Q: What surface of the target does this binder cover? The target is a 2Fe-2S iron-sulfur cluster binding domain-containing protein from the Terrabacteria group, and the binder is a 91-residue minibinder.

Target sequence: MAPKAGNDRLYQVVFDLPGGARTIEIGGDEFLLDAARRAGIKLPSLCERGWCCTCAVKVLSGTIDQSASLRYYEEDRRAGFALICTGRPRSDLSLRPGAVEEMRAHRDTSHLPVPRGTRAPHITSLPEQPS

Starting binder: DSYYFEQLIKLYDLSESILREVLRLMIRAYEETAEFYGKREVSRVLERVLFNFIRKHGLSKKEIKELEDFFVDVQEYLMKEGERRYGDRFQ

Predicted starting complex, target first:
């Protein structure tokens, strides 16, 4: 019998990182990003509300609950993307982080909303660092 | 900050007065929350500023898109500033 609220069913989650794969156990009620952070795996994040795509991963295998995400579409799931800041595991997972540009390209070609802060890079040379 | 935002405003095809008002509201919301709350809660407050502004103004779909993109750029700056200023305490 699996616990309902506070579901402690544990899933094996593999993060396919450039320095080597990291596997951790993550509960079904935990956000993937929060669990990775506690295990010392530093992953990109910004909004942590499931819309800006900064935390995007490619899902190599498994299923993820995205119901807490503000802007997550069925097309995203079918294309193999997940937003881990508000994603919770529903199976053992294998994930490739750092997929923000891939996910944004997918959103563009699918004519889905793309939150784009792309203009700021053209002005990131601010004078506050004169030395 | 001031230089960055002045340059950012010039990159969007939207009324300067609209961009400045949204920016002012976002900075105020950030300043009132970032010392005490984490990244997720501060993001929620910033999002409410944007959504309330859109709800109260008769903006076209194009204008809303411009404003949403501007919001993302400002949010990115503020979140990075929160990380820099408060470190791990930016809960």
């Amino acid at each position: 019998m699996a616990p309902k609220a506070g579901n402690d069913r544990l899933y094996q989650v593999v993060f396919d990182l450039p320095g080597g794969a990291r596997t951790i156990e993550i509960g079904g009620d935990e956000f993937l990003l929060d669990a990775a952070r506690r295990a010392g795996i530093k992953l990109p994040s910004l909004c942590e509300r499931g819309w800006c795509c900064t935390c995007a991963v490619k899902v190599l295998s498994g299923t993820i609950d995205q119901s807490a995400s503000l802007r997550y579409y069925e097309e995203d799931r079918r294309a193999g993307f997940a937003l881990i800041c508000t994603g919770r595991p529903r199976s053992d997972l294998s994930l490739r982080p750092g997929a923000v540009e891939e996910m944004r390209a997918h959103r563009d070609t699918s004519h889905l909303p793309v939150p784009r802060g792309t203009r700021a890079p053209h002005i990131t040379s601010l004078p506050e660092q004169p030395s | 900050d001031s230089y960055y935002f002045e340059q950012l405003i010039k990159l969007y095809d939207l009324s300067e007065s609209i961009l400045r008002e949204v920016l002012r509201l976002m900075i105020r919301a950030y300043e009132e929350t970032a010392e005490f709350y984490g990244k997720r809660e501060v993001s929620r407050v910033l999002e409410r500023v944007l959504f309330n502004f859109i709800r109260k103004h008769g903006l076209s779909k194009k204008e809303i898109k411009e404003l949403e993109d501007f919001f993302v750029d400002v949010q990115e700056y503020l979140m990075k500033e929160g990380e820099r200023r408060y470190g791990d305490r930016f809960q």

A: Mostly loops. The binder's helix 3 lies along the target's S45 to W51, helix 4 meets L46, W51 and the stretch around G117, and helix 1 reaches R119, I123 and L126. Every structure and outcome here is computed, and nothing rests on a binding measurement.

Q: Where do the changes L8K and R40L act, and with what result?

A: Binder L8 touches target I123. Binder R40 rests against target F31, forms salt bridges with D34 and E48, and hydrogen-bonds to the E48 and C85 backbones. The mutant ranks far worse than the starting design, which remains the baseline, the best so far. No reliable placement emerges. Leucine cannot make arginine's polar bonds, a likely cause, though L8K may contribute.

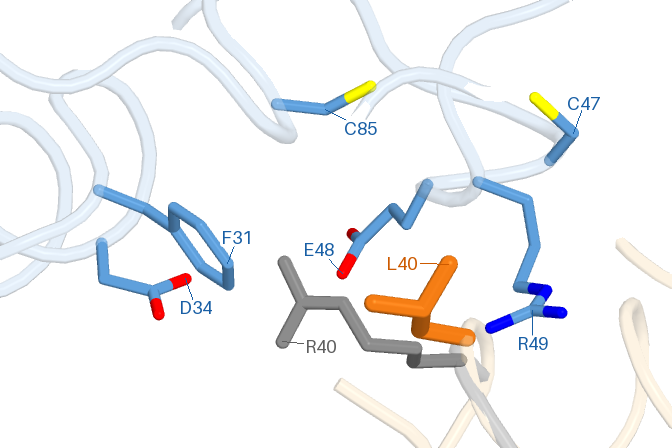
R40L is overlaid on the earlier pose near target D34, E48 and C85, with the old side chain gray, the new one orange and target residues blue. Here and below, any dashes link polar atoms that lie close in one sampled model; a bond that most other predictions lack is treated as absent in the text.

Q: What about Y12W, S43L and Q75L?

A: Binder Y12 touches target R119, S43 sits against C47 and R49 and hydrogen-bonds to the C47 backbone, and Q75 grazes L46, C47 and W51. The predicted effect is strongly negative, with no dependable pose. Replacing serine's small hydroxyl with a bulky hydrocarbon could explain it, but no change is isolated.

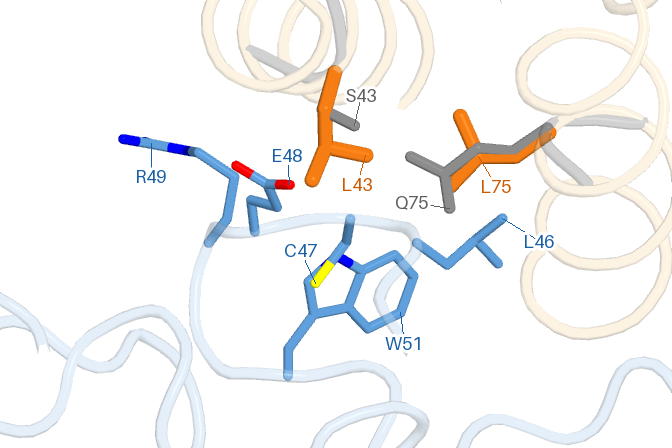
S43L and Q75L are overlaid on the earlier pose near target C47, R49 and W51.

Q: And L11K alone?

A: L11, in helix 1, touches target R119 and I123, and its backbone hydrogen-bonds to R119. This mutant ranks better and becomes the baseline. K11 keeps the R119 contacts, binder positions 7, 8 and 11 leave I123, and binder Q75 settles against target W51. A hydrophobic side chain seems unnecessary here, though the contacts do not clearly explain the gain.

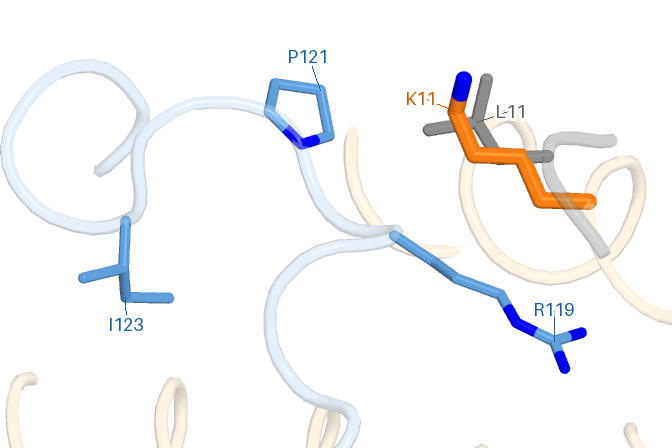
L11K is shown with target R119, P121 and I123.

Q: How do R44M, D73H and K80M fare?

A: Binder R44 lies against the similarly charged target R49, D73 touches G117 and A120, and K80 touches L46 and I123. The modelled interface deteriorates. In a shifted pose, M44 still meets R49, H73 keeps only G117, and M80 trades L46 for H122. Any relief of charge repulsion is apparently outweighed.

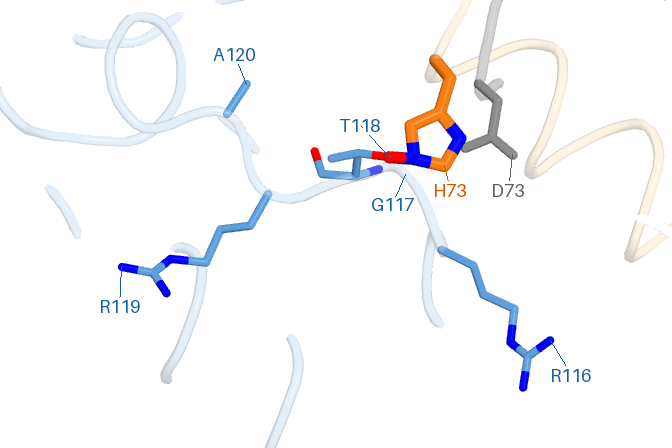
D73H is shown with target R116 through A120.

Q: What follows from R40E with Q75A?

A: Binder R40 pairs with target D34 and E48, while Q75 leans on W51. The mutant is far less likely to bind, by the model, and cannot be placed with confidence. Glutamate facing two acidic residues probably repels them, although Q75A is not separated out.

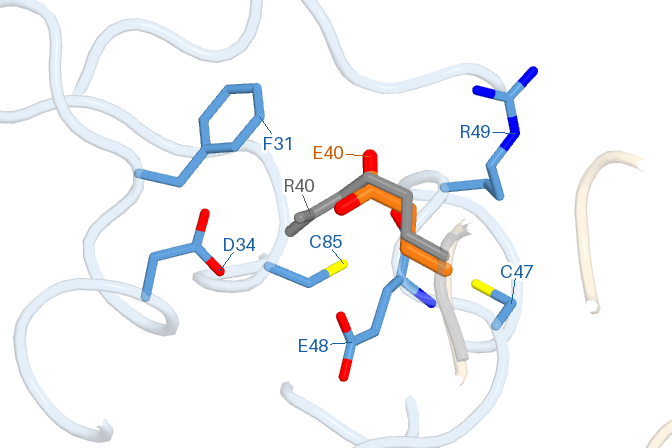
R40E is overlaid on the earlier pose near target F31, D34 and E48.

Q: And S43T with Y77Q?

A: Binder S43 bonds to the target's C47 backbone, and Y77 touches I123. The pair ranks far lower, leaving the pose uncertain. Threonine keeps a hydroxyl, so perhaps its extra methyl crowds the loop, or perhaps losing the tyrosine contact matters.

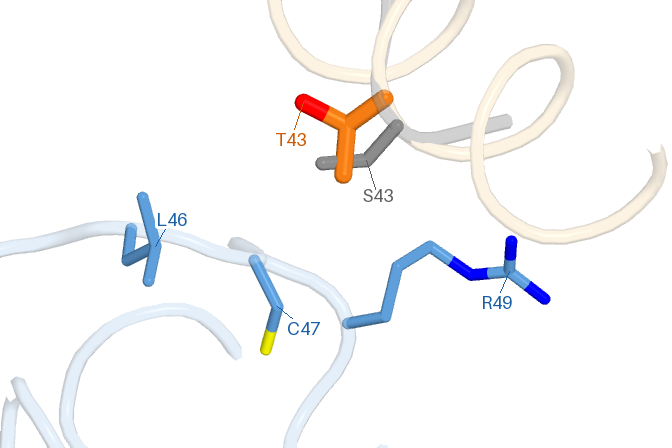
S43T is shown with target L46, C47 and R49.

Q: What do D1N and R40I do?

A: Binder D1 only brushes target P127 to Q129, whereas R40 holds D34 and E48. The predicted effect is large and negative, again without a trustworthy pose. Suspicion falls on isoleucine, which offers that acidic site neither charge nor side-chain hydrogen bonds.

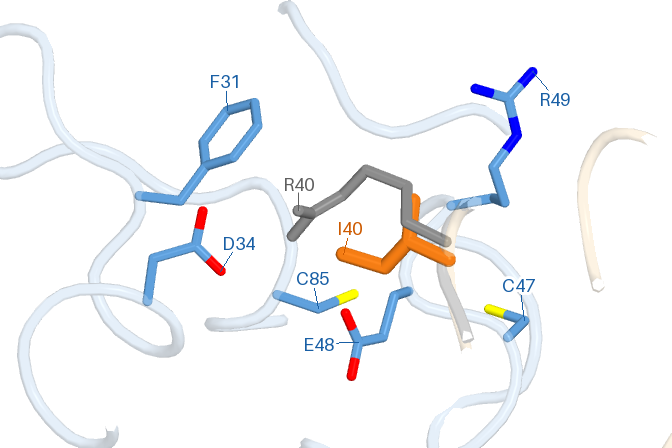
R40I is overlaid on the earlier pose near target D34, E48 and C85.

Q: How about F53V and D69N?

A: Binder F53, in helix 3, has no lasting target contact, and D69, in helix 4, skims R119. The modelled interface improves, so both changes join L11K in the baseline. The pose shifts, N69 lies against target R116 and hydrogen-bonds to its backbone, and binder F71 meets target W51. Asparagine can donate a hydrogen bond where aspartate cannot, which may help, but V53 could share the credit.

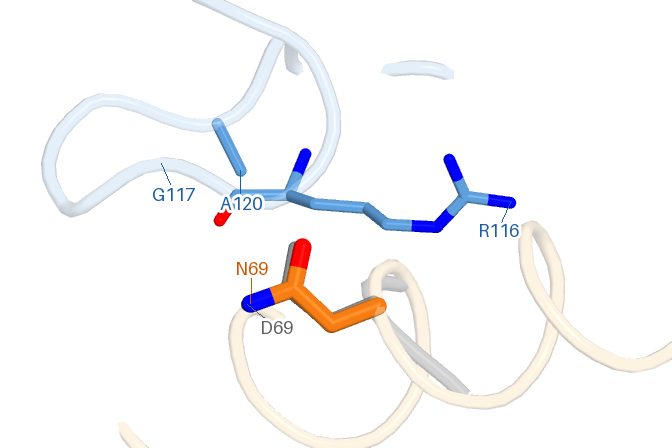
D69N is shown near target R116, G117 and A120, with the old binder overlaid on the new pose.

Q: What happens with F51R, K65I and Q75G?

A: Binder F51 touches target T124, K65 grazes T118 and A120, and Q75 now only brushes C47 and W51. The mutant ranks higher, and all three changes enter the baseline. With another shift, I65 meets target P113, and binder K11 and Y12 engage target R116. Binder R51 has no steady partner, G75 hardly reaches target W51, and R40 loses its bond to target C85. Isoleucine against proline is a plausible hydrophobic gain, though no single change can be credited.

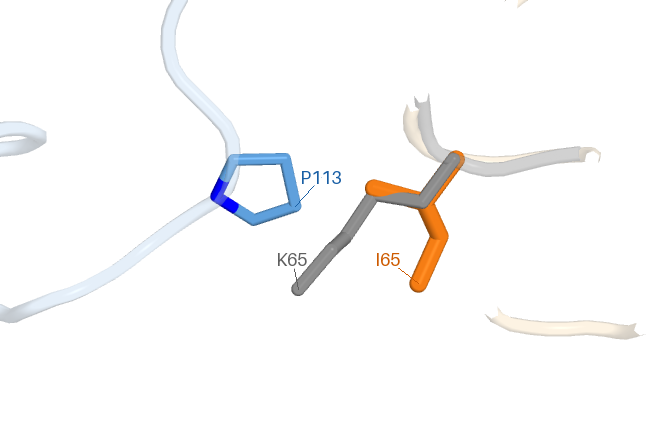
K65I is shown near target P113, with the old binder overlaid on the new pose.

Q: And D1T, K39H and E47Q?

A: Binder D1 has no stable contact. K39 hydrogen-bonds to target S45 and touches L46 and E48. E47 forms a salt bridge with target R49, hydrogen-bonds to W51 and touches L70. This combination ranks far worse, and no convincing pose is found. Removing two charged interface groups from helix 3 may be too much at once.

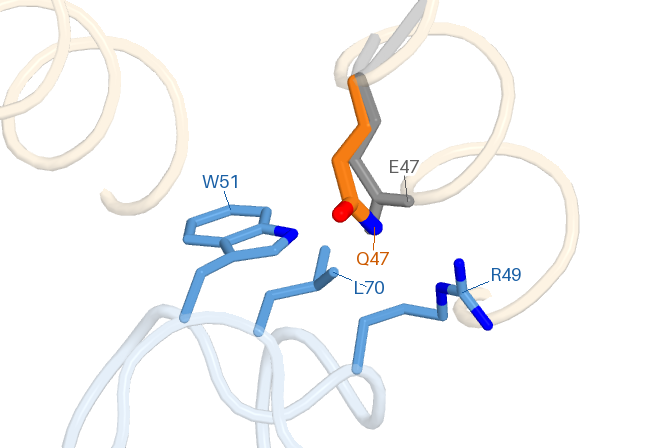
E47Q is overlaid on the earlier pose near target R49, W51 and L70.

Q: What does R40Y do by itself?

A: Binder R40 still bridges to target D34 and E48 and bonds to the E48 backbone. Tyrosine ranks lower. It lies against E48 and R49 and hydrogen-bonds to R49, but the salt bridges are gone. Together with the other replacements here, this suggests that the site favors arginine's positive charge.

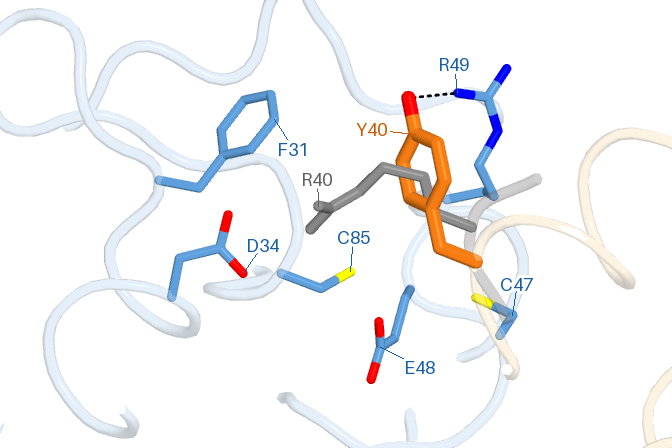
R40Y is shown with target D34, E48 and R49.

Q: How do Y12M and Q91H compare with the baseline?

A: Binder Y12, in a loop, rests on target R116 and bonds to its backbone, while Q91 skims R37 and E48. The predicted effect is negative. H91 stays marginal, M12 has no steady contact, and the shifted pose costs binder E66 its salt bridge to R116, though D73 gains one. Losing tyrosine's ring and hydroxyl is the likelier cause.

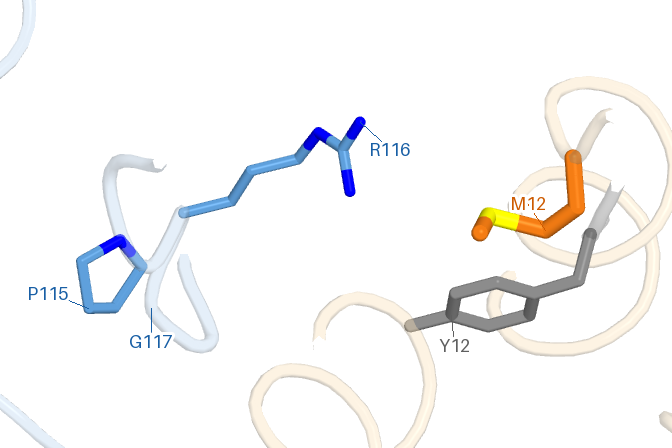
Y12M is shown with target P115, R116 and G117.

Q: What about K39Q, N69D and Y77F?

A: Binder K39 contacts target S45, L46 and E48. N69 now hydrogen-bonds to target R71 and lies along P113 to P115, and Y77 has no regular partner. The mutant ranks far lower and adopts a different pose. Q39 bonds to S45 but leaves L46 and E48, D69 bonds to the R116 backbone, and F77 stays unengaged. Either lost set of contacts might be responsible.

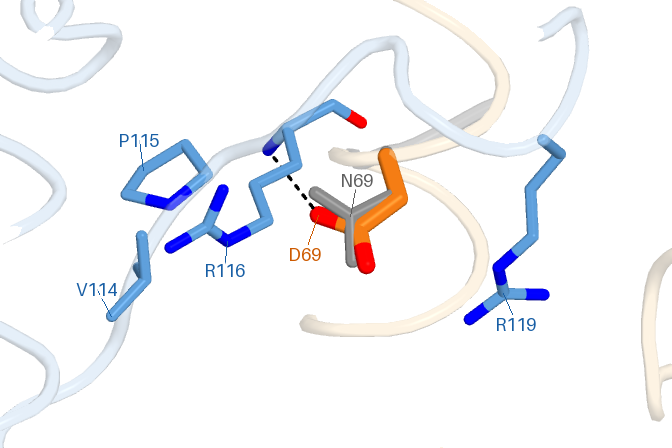
N69D is shown near target V114, P115 and R116, with the old binder overlaid on the new pose.

Q: And K39Q with D1T and Y3T?

A: Of these binder residues, only K39 consistently meets the target, at S45, L46 and E48. The modelled interface deteriorates sharply. Q39 hydrogen-bonds to target R37 and S45, but the pose shifts and binder K11 and Y12 release R116. Hydrogen bonding alone seems not to replace lysine's length and charge, although K39Q is not isolated.

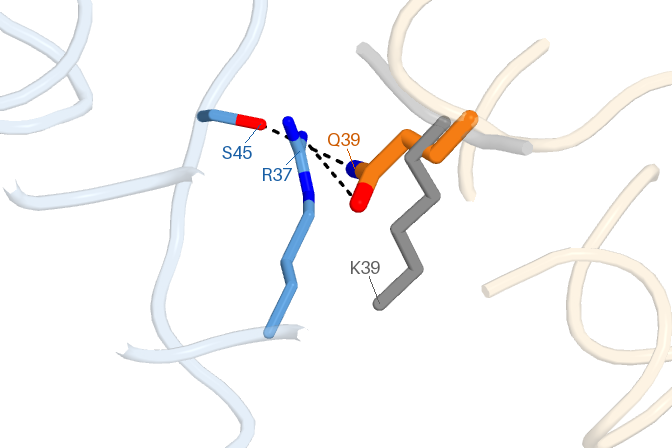
K39Q is shown near target R37 and S45, with the old binder overlaid on the new pose.

Q: What comes of E47S and E76Y?

A: Binder E47 engages target R49, W51 and L70. E76, in helix 4, touches target L46 and C52 and forms a salt bridge with R104. By the model, this mutant is much less likely to bind. S47 scarcely reaches W51, and Y76 meets L46, G117 and T118 in a shifted pose. The loss of both salt bridges probably matters.

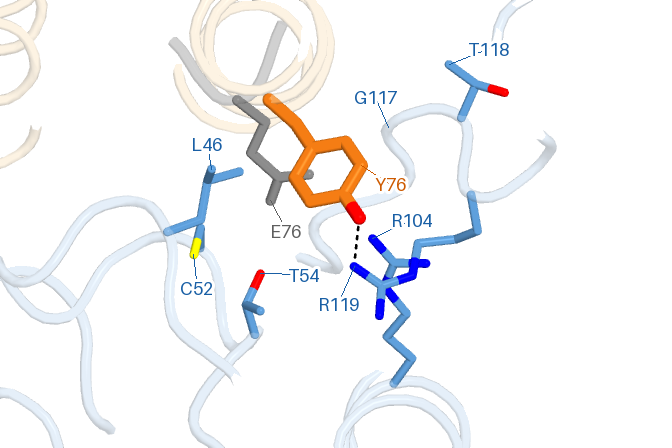
E76Y is shown with target L46, R104, G117 and T118.

Q: And E47L alone?

A: Binder E47's carboxylate bonds to target R49 and W51. The mutant ranks far worse. Leucine still touches both, but loses those bonds and the L70 contact, so nonpolar contact appears insufficient here.

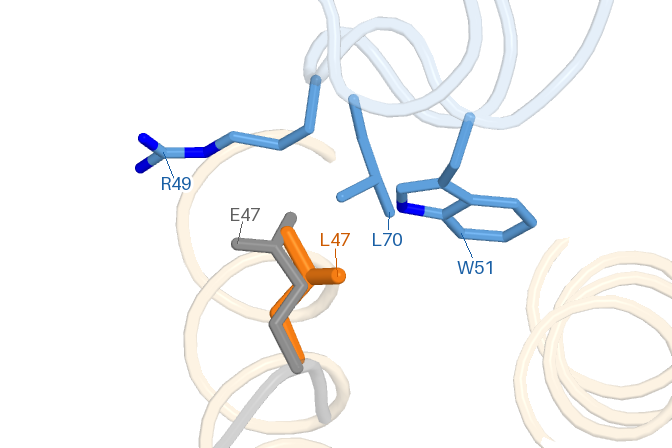
E47L is shown with target R49, W51 and L70.

Q: What about E47Q alone?

A: It puts a neutral amide in place of that same carboxylate beside target R49 and W51. The mutant ranks worse. Q47 touches R49, W51 and L70 and hydrogen-bonds to R49, but lacks the salt bridge and the bond to W51. The penalty is smaller than leucine's, suggesting that shape and polarity partly compensate for the missing charge.

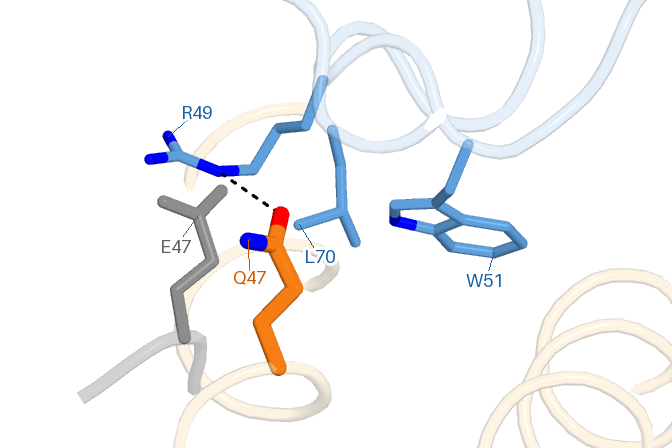
E47Q is shown with target R49, W51 and L70.

Q: How do D1I and E76Y fare?

A: Binder D1 has no persistent contact, while E76 meets target L46, C52 and R104. The predicted effect is strongly negative. I1 remains unengaged, Y76 keeps only L46, and binder Y12 loses target R116. With E47 intact, the missing R104 salt bridge or tyrosine's bulk is the likely explanation.

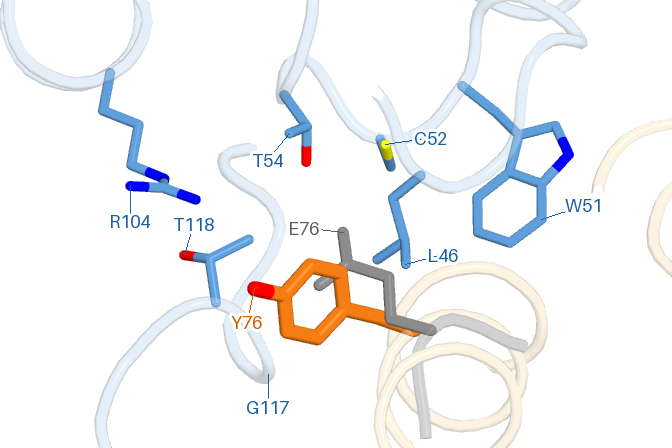
E76Y is shown with target L46, C52 and R104.

Q: Which design ranks best overall?

A: The baseline carrying L11K, F51R, F53V, K65I, D69N and Q75G. It ranks far better than the start, and its interface is predicted with confidence.

Its sequence: DSYYFEQLIKKYDLSESILREVLRLMIRAYEETAEFYGKREVSRVLERVLRNVIRKHGLSKKEIIELENFFVDVGEYLMKEGERRYGDRFQ

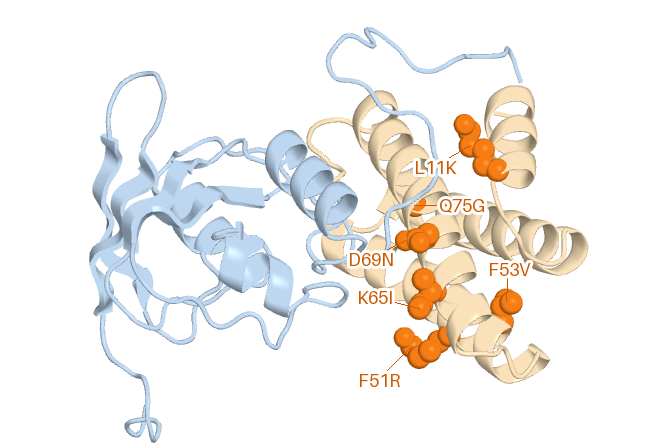
The final complex is shown with the target pale blue, the binder pale orange and the side chains that differ from the start as orange spheres.

Q: What does this target want from a binder?

A: The predictions favor matched charges and hydrogen bonds along binder helix 3: arginine at 40 for target D34 and E48, and glutamate at 47 for R49 and W51. Single changes support both. Combined changes also point to lysine at 39 by target S45, a small serine at 43 against the C47 backbone, and, on helix 4, glutamate at 76 for R104.

Along the target's P113 to R116 loop, the favored design offers isoleucine at 65, asparagine at 69, lysine at 11 and tyrosine at 12. Its hydrophobic F71 and V72 cover target W51, and M79 covers L46, though no mutant tests these three. The predictions argue against removing the charges at binder positions 39, 40, 47 and 76, reversing the one at 40, or enlarging the side chain at 43.